# Side-chain swaps in a minibinder for an ECF sigma subunit

This site on an RNA polymerase ECF family sigma subunit from Actinomycetes poses a problem of mixed chemistry. Its largely helical surface sets aromatic rings and small nonpolar side chains among acidic and basic groups, so a binder must cover hydrophobic patches while accommodating the charges beside them. The starting design is an 82-residue minibinder that meets the site with two helices.

Target sequence: MNGLRVVELSDGSLWERATAGDAEAFGELYDRHAQAVYSFLYRRTGSWSDAEDLTSTVFLHAWRRRADVVLDRDSALPWLLRAADYTARNEWRAKLRYRRAVAAAHVLVSNVRDHADEVAGRIDDDQRLQQAREAMKRLPKHEREIVELCIWAGLDQQAAAVALDVPLGTVKSRLSRARKHLRELDLLTTLESPA

Starting binder sequence: GEEEMKEAIEAEEKYILELADEVLALDKQIEAQSAKIDKDKSPENKIELRRLFRQQLFALFRLLESMPELRRMRREFRRRRQ

Co-folded model of the target and the binder:
């Protein structure tokens, strides 16, 4: 046993373990704080199912940002409530996002090789995916991040704004510029077509 | 070697599809549980809804982590064949 059980660890220790990939440690953070986040969101929405959905959304953002978060006074709750505040203001919902992630997963696994190209050729093992990867390299870093979050991972623009800690307008402008660049490379349909 | 990397890639592909199927299955269970709470607001039904959302969230975490990992594994595999 490498230390204390997760239920006995501080938020800081749990967060550090979660950053290293320990999903059980993040599960304890969820169990500790989900009720407080839910109560905050319930006051804002008046709907218990919406509050649960948005609570999941907040913890999804926390998971994706976990390496970048600095906890105030060894507590995750202030950051989680700030994320909940942003989520509630933007009426962000998780349902469409994970359906898009599921679609992206199927495309990633199966689409790559319908050309049956086992050898390096002009359509080697995901010519469309390779073109998309090359196009992503040509995007400015901030535009690449937004494509990865909004198109590849299926986050809506509001969720991406919370995840990147930038204004929604910044997300919109970055995504608009990224789409323009991808159209110039004739790849936008490929990236936005999950099947 | 090369064969071991190919087997690891195939295992990751299978895992990703299993996670995707789990996320979709839980989505249906969440819809059913939400409808159940509309008729019966007992604490037990609300606790079950929270459990289903939690389960779906963690399947989604694993899915979102596994897709970039598969991309890296495929990139590394192609690099070594060059």
């Amino acid at each position: 046993m490498n230390g204390l059980r997760v239920v006995e660890l501080s938020d800081g220790s749990l967060w550090e373990r979660a950053t290293a990939g320990d999903a059980e440690a993040f599960g304890e953070l969820y169990d500790r704080h989900a009720q407080a986040v839910y109560s905050f969101l319930y006051r804002r929405t008046g709907s218990w199912s919406d509050a649960e959905d948005l609570t999941s959304t907040v913890f999804l953002h926390a998971w994706r940002r976990r390496a970048d978060v600095v906890l105030d006074r060894d507590s995750a709750l202030p950051w989680l409530l700030r994320a909940a505040d942003y989520t509630a203001r933007n009426e962000w919902r998780a349902k469409l996002r994970y359906r898009r992630a599921v679609a992206a997963a199927h495309v990633l696994v199966s689409n790559v090789r319908d050309h049956a190209d086992e050898v390096a050729g002009r359509i080697d093992d995901d010519q469309r995916l390779q073109q998309a990867r090359e196009a992503m390299k040509r995007l400015p870093k901030h535009e690449r991040e937004i494509v990865e979050l909004c198109i590849w991972a299926g986050l809506d623009q509001q969720a991406a704004a919370v995840a990147l800690d930038v204004p929604l307008g910044t997300v919109k402008s970055r995504l608009s510029r990224a789409r323009k660049h991808l159209r110039e490379l004739d790849l936008l349909t490929t990236l936005e077509s999950p099947a | 070697g090369e064969e071991e990397m190919k087997e690891a890639i195939e295992a990751e592909e299978k895992y990703i599809l299993e996670l995707a199927d789990e996320v979709l299955a839980l989505d249906k269970q969440i819809e059913a549980q939400s409808a159940k709470i509309d008729k019966d607001k007992s604490p037990e039904n609300k606790i079950e809804l929270r459990r289903l959302f939690r389960q779906q969230l963690f399947a989604l975490f694993r899915l979102l982590e596994s897709m970039p990992e598969l991309r890296r594994m495929r990139r590394e595999f192609r690099r070594r064949r060059q």

All structures and outcomes here come from computational prediction, and none from measurement. Each trial makes a swap in the parent, meaning the best design so far, and is compared with that parent.

## Trial 1: F58V

F58V is strongly favored by the calculation. On binder helix 2, Phe58 lies against target Phe26 and Gly27, whereas the smaller valine rests on target Ala23. Binder Arg54 now reaches target Gly27 and forms a salt bridge with Glu24. Removing the ring plausibly makes room for this neighboring arginine to settle against the target helix. Val58 is carried forward.

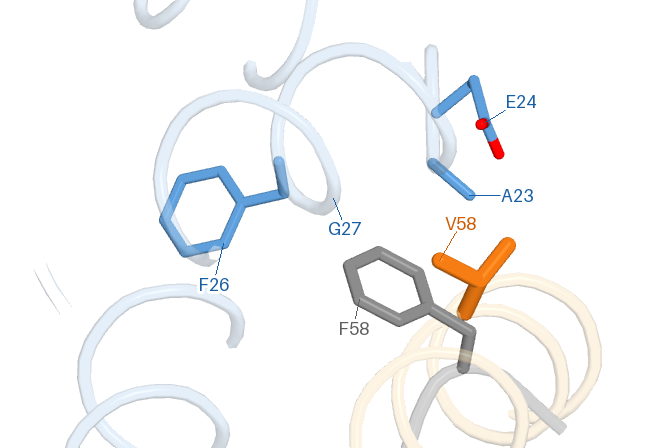
F58V beside target Ala23, Glu24, Phe26 and Gly27, with the old side chain in gray, the new one in orange and target residues in blue. Dashes in these pictures mark polar contacts in a single prediction; the text goes by what most predictions agree on, which may be fewer bonds.

## Trial 2: R74V

R74V leaves predicted binding about the same. Arg74, on binder helix 2, hydrogen-bonds to the backbone of target Leu108 and Val109. Valine cannot do this, but it and binder Leu70 pick up nonpolar contact with target Val112. Together with new polar contacts elsewhere, this may offset the loss. The parent keeps Arg74.

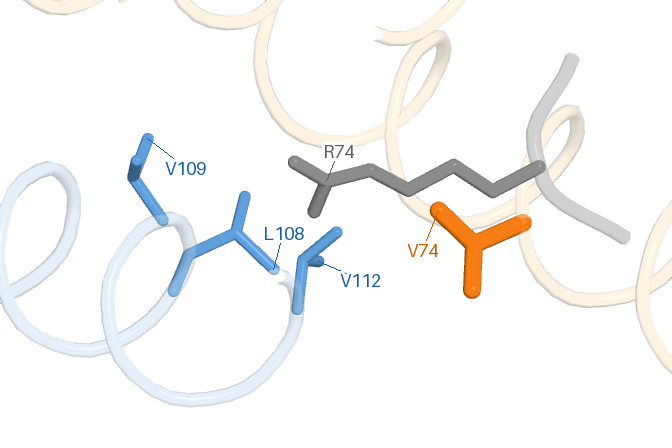
R74V with target Leu108, Val109 and Val112.

## Trial 3: R50K

R50K is predicted to diminish binding greatly. From binder helix 2, Arg50 lies against target Tyr30, hydrogen-bonds to Gln35 and pairs with Glu52. Lysine retains only the bond to Gln35. Positive charge alone thus seems insufficient, probably because arginine's broad, flat guanidinium group can engage several partners at once. The swap is dropped.

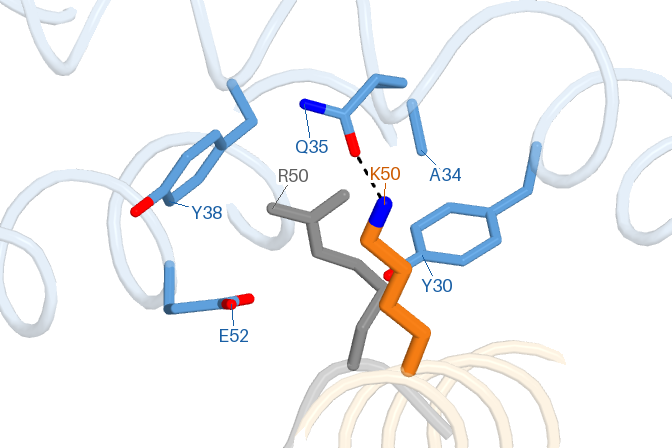
R50K among target Tyr30, Gln35, Tyr38 and Glu52.

## Trial 4: L17W

The calculation is indifferent to L17W. Leucine and tryptophan at this helix 1 position both touch target His106 and Val109. The larger ring finds no new partner, and binder Ala20 loses contact with target Val102. Extra bulk appears to add nothing, and Leu17 stays.

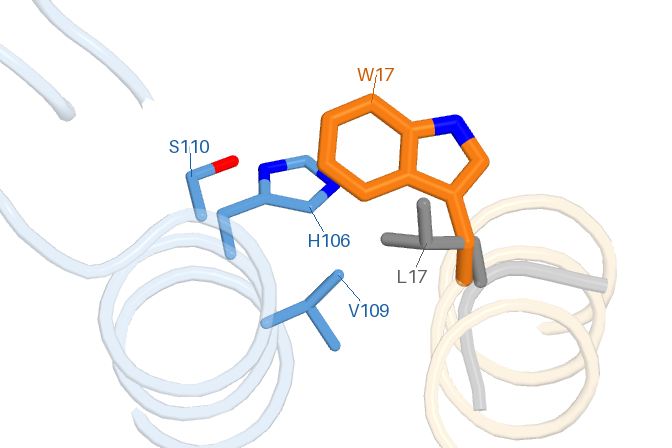
L17W near target His106, Val109 and Ser110.

## Trial 5: L60E

L60E has little effect on predicted binding. On helix 2, binder Leu60 touches target Tyr98 and the target's own Leu60. Glutamate keeps the leucine contact but trades the tyrosine for a salt bridge with target Arg97. The exchange appears roughly even, and the parent is retained.

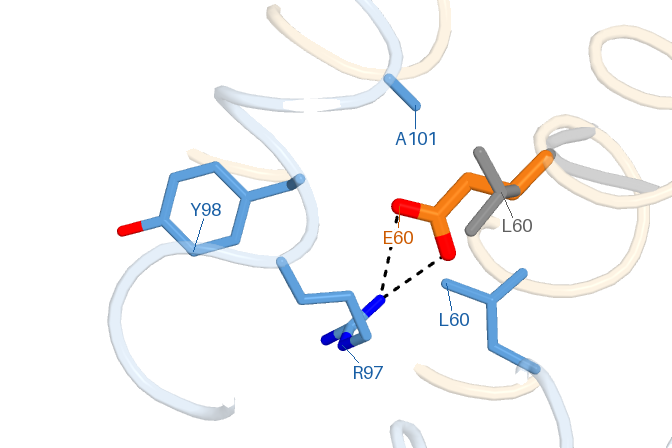
Binder swap L60E with target Leu60, Arg97, Tyr98 and Ala101.

## Trial 6: S34K

S34K is predicted to boost binding. Ser34 on binder helix 1 only grazes target Trp48, while lysine lies against that ring and forms a salt bridge with target Asp53. A long hydrocarbon stem with a positive tip suits this pairing of an aromatic and an acid. The gain apparently outweighs a lost salt bridge between binder Asp27 and target Arg99. Lys34 joins the parent.

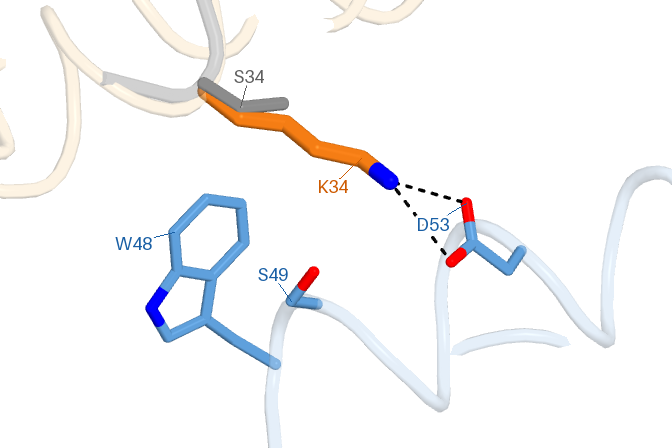
S34K beside target Trp48, Ser49 and Asp53.

## Trial 7: E65D

The calculation favors E65D. Either acid on binder helix 2 touches target Trp63 and pairs with Arg66, although the shorter aspartate gives up target Gly21. Elsewhere, binder Phe61 gains a backbone hydrogen bond with target Trp63, and binder Arg54 adds a salt bridge to target Glu28. The benefit may therefore lie in how the helix seats itself. Asp65 is carried forward.

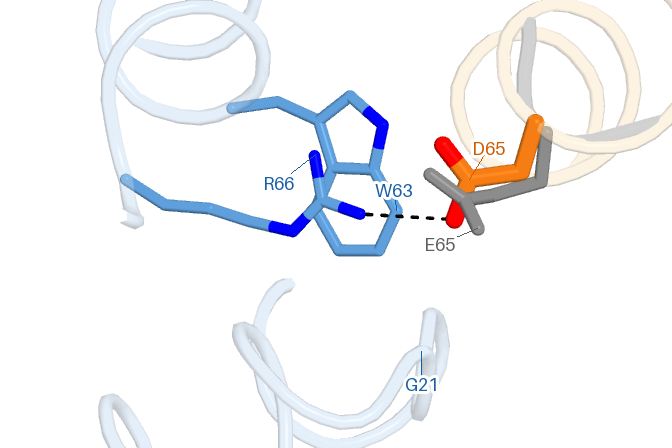
E65D with target Gly21, Trp63 and Arg66, the old binder superimposed on the new pose.

## Trial 8: M67I

Predicted binding holds steady with M67I. Flexible Met67 on binder helix 2 spans target Ala104, Ala105 and Leu108, whereas branched isoleucine reaches only Leu108. Its contacts with the alanines seem to contribute little. The parent keeps methionine.

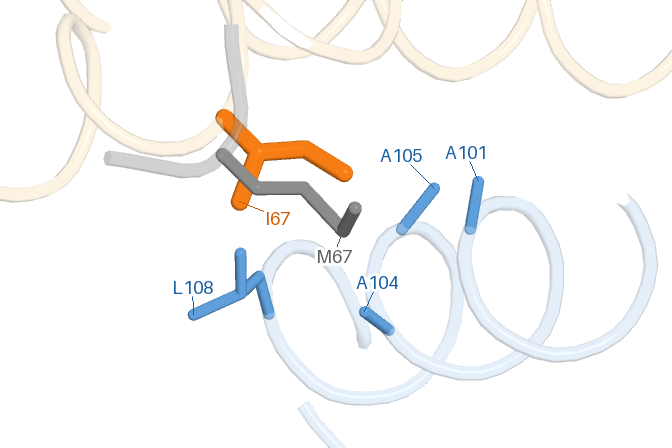
M67I facing target Ala101, Ala104, Ala105 and Leu108.

## Trial 9: F61A

F61A is neither favored nor disfavored by the calculation. Phe61 on binder helix 2 nestles among target Ala23, Phe26, Phe59, Leu60 and Trp63. Alanine keeps only the packing and backbone hydrogen bond with Trp63. Binder Leu57 takes up contact with target Phe26, which may compensate in part, but the contacts do not fully explain this tolerance. Phe61 remains.

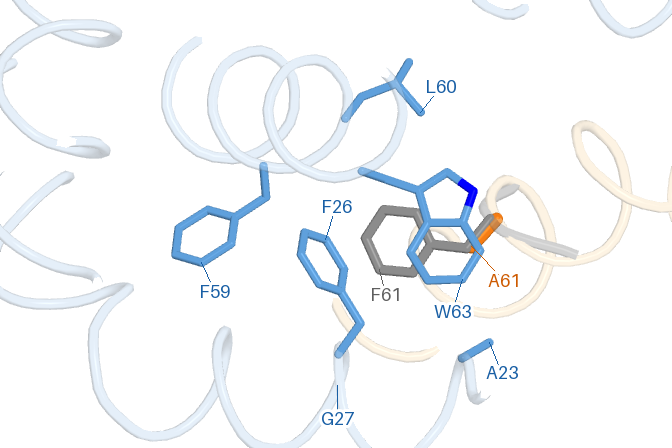
F61A amid target Ala23, Phe26, Phe59, Leu60 and Trp63.

## Trial 10: D27N

D27N makes no appreciable difference to the prediction. Asp27 on binder helix 1 sits at the fringe of target Lys95 and Tyr98. Neutral asparagine rests against Tyr98 and hydrogen-bonds to it, but binder Glu31 loses its salt bridge to target Lys95. These changes may cancel, and the swap is not kept.

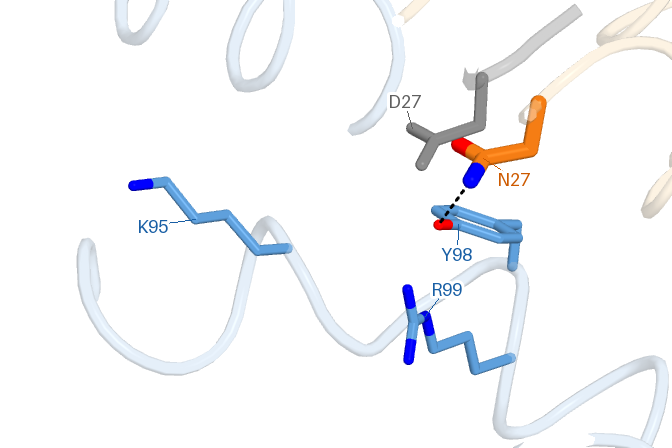
D27N near target Lys95, Tyr98 and Arg99.

## Trial 11: F53Y

With F53Y, computed binding is essentially unchanged. The ring on binder helix 2 still touches target Glu52 and Ser56, and tyrosine adds packing and a hydrogen bond with target Asp53. Such a bond may yield little because both partners must give up bonds to water. The parent keeps Phe53.

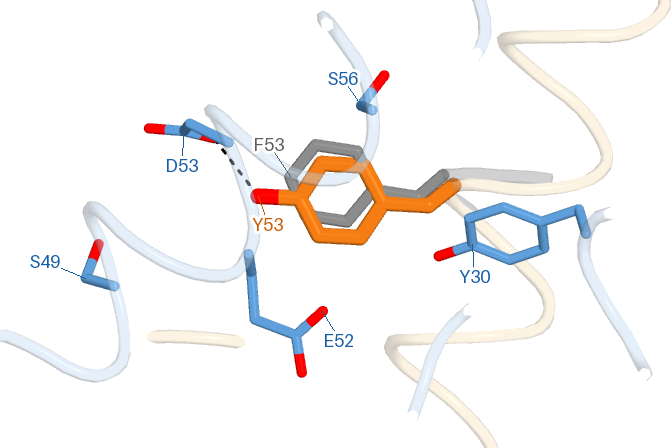
F53Y alongside target Glu52, Asp53 and Ser56.

## Trial 12: K34S

K34S is disfavored by the calculation. Restoring serine on binder helix 1 preserves contact with target Trp48 and removes a like-charge approach to target Lys95, but it sacrifices the salt bridge to target Asp53. Binder Leu49 and Arg50 also lose packing against target Glu52. Read with trial 6, this suggests that the Asp53 pairing is worth the nearby repulsion. Lys34 stays.

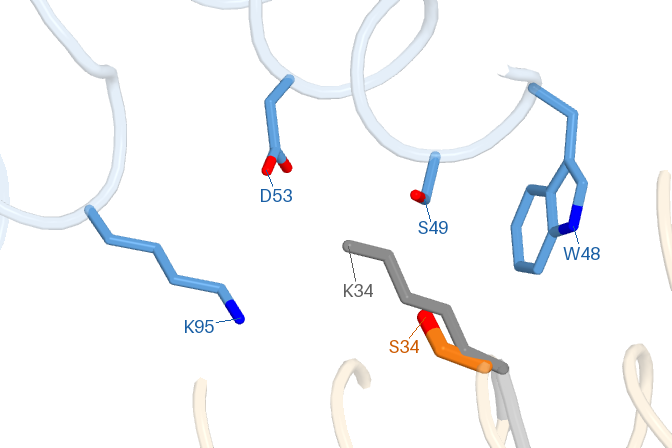
K34S with target Trp48, Ser49, Asp53 and Lys95.

## Trial 13: L60G

L60G comes out level with the parent in the calculation. Binder Leu60 here leans on target Tyr98, which glycine scarcely reaches. As with glutamate in trial 5, losing that packing has no evident cost, suggesting that this side chain bears little of the interface. The parent is unchanged.

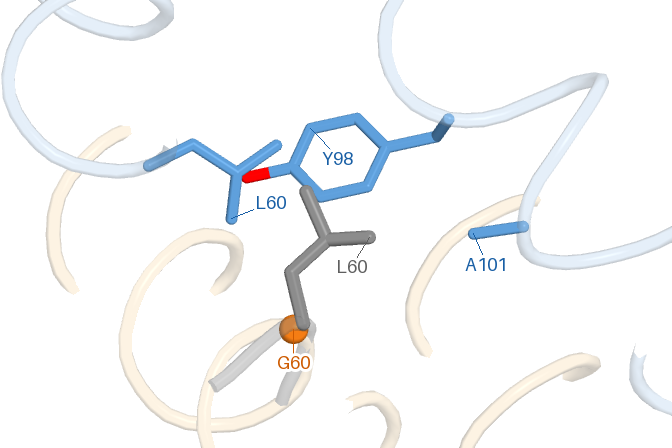
Binder swap L60G near target Leu60, Tyr98 and Ala101.

## Trial 14: I37V

I37V is predicted to neither boost nor diminish binding. Isoleucine and valine on binder helix 1 both sit against target Trp48, so the shorter branched side chain appears sufficient to meet the ring. Ile37 is retained.

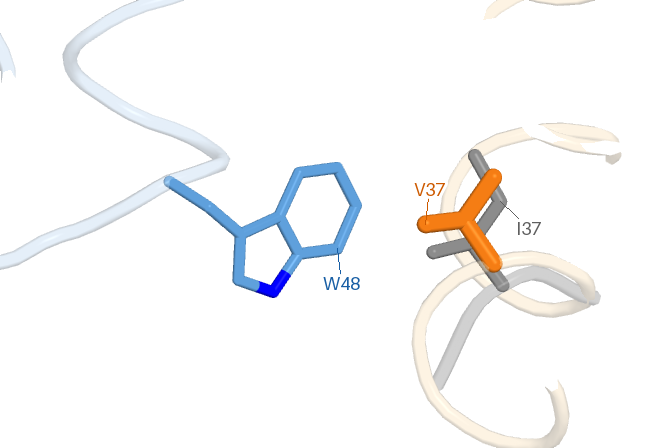
I37V beside target Trp48.

## Trial 15: R74E

The prediction hardly moves with R74E. Reversing the charge removes the hydrogen bonds to the backbone of target Leu108 and Val109, and glutamate finds no lasting partner. Together with R74V, this implies that those bonds are dispensable. The swap is not adopted.

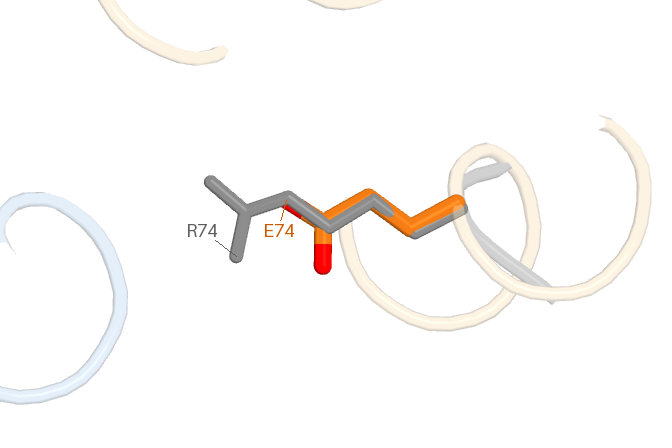
R74E with the old binder superimposed on the new pose and no target residue near enough to draw.

## Trial 16: F61L

F61L is strongly disfavored by the calculation. Leucine still touches target Ala23, Phe26 and Trp63, but loses Phe59, Leu60 and the backbone hydrogen bond with Trp63. Packing also lapses between binder Leu24 and target Val102, and between binder Arg50 and target Glu52. Reduced size alone cannot be the cause, since alanine is tolerated. Phenylalanine and alanine share the backbone bond, so leucine's branched shape may disturb the seating of the helix, although this is uncertain. Phe61 stays.

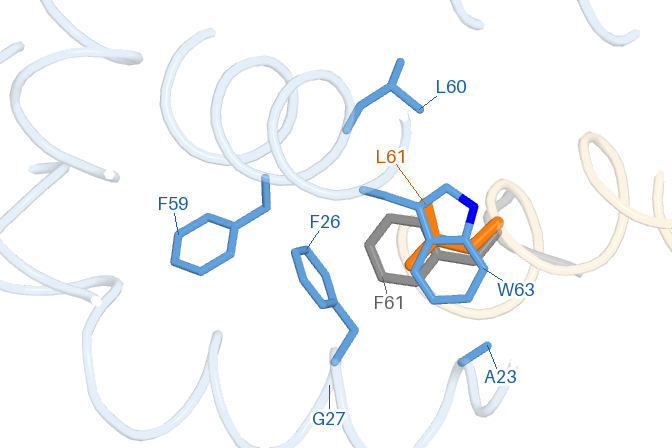
F61L amid target Ala23, Phe26, Phe59, Leu60 and Trp63.

## The design carrying S34K/F58V/E65D

The best design overall is S34K/F58V/E65D, which the calculation favors over the start by a large margin.

Final binder sequence: GEEEMKEAIEAEEKYILELADEVLALDKQIEAQKAKIDKDKSPENKIELRRLFRQQLVALFRLLDSMPELRRMRREFRRRRQ

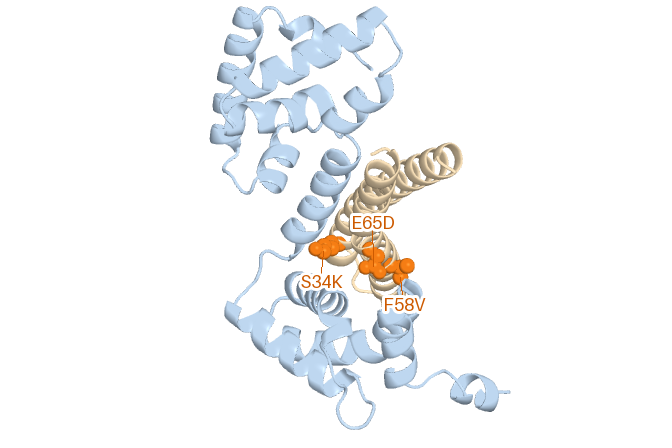
The whole final complex, with the target in pale blue, the binder in pale orange and the S34K/F58V/E65D side chains as orange spheres.

## What the target wants from a binder

The predictions favor long basic side chains facing the target's acids. Binder position 50 prefers arginine, which engages target Tyr30, Gln35 and Glu52 together. Position 34 prefers lysine, which spans target Trp48 and Asp53. Binder Arg54 pairs with target Glu24, Glu28 and Asp31, although no swap tests it directly.

Further along helix 2, fit appears to matter more than bulk. The predictions favor compact valine at binder position 58, against target Ala23, and short, acidic aspartate at 65, beside target Trp63 and Arg66. Binder position 61 accepts phenylalanine or alanine against the target's aromatic cluster.

The choices to avoid are lysine at binder position 50, phenylalanine at 58, leucine at 61 and, less severely, serine at 34. Binder positions 17, 27, 37, 53, 60, 67 and 74 tolerate the individual swaps tried, but none of those swaps brings a predicted gain.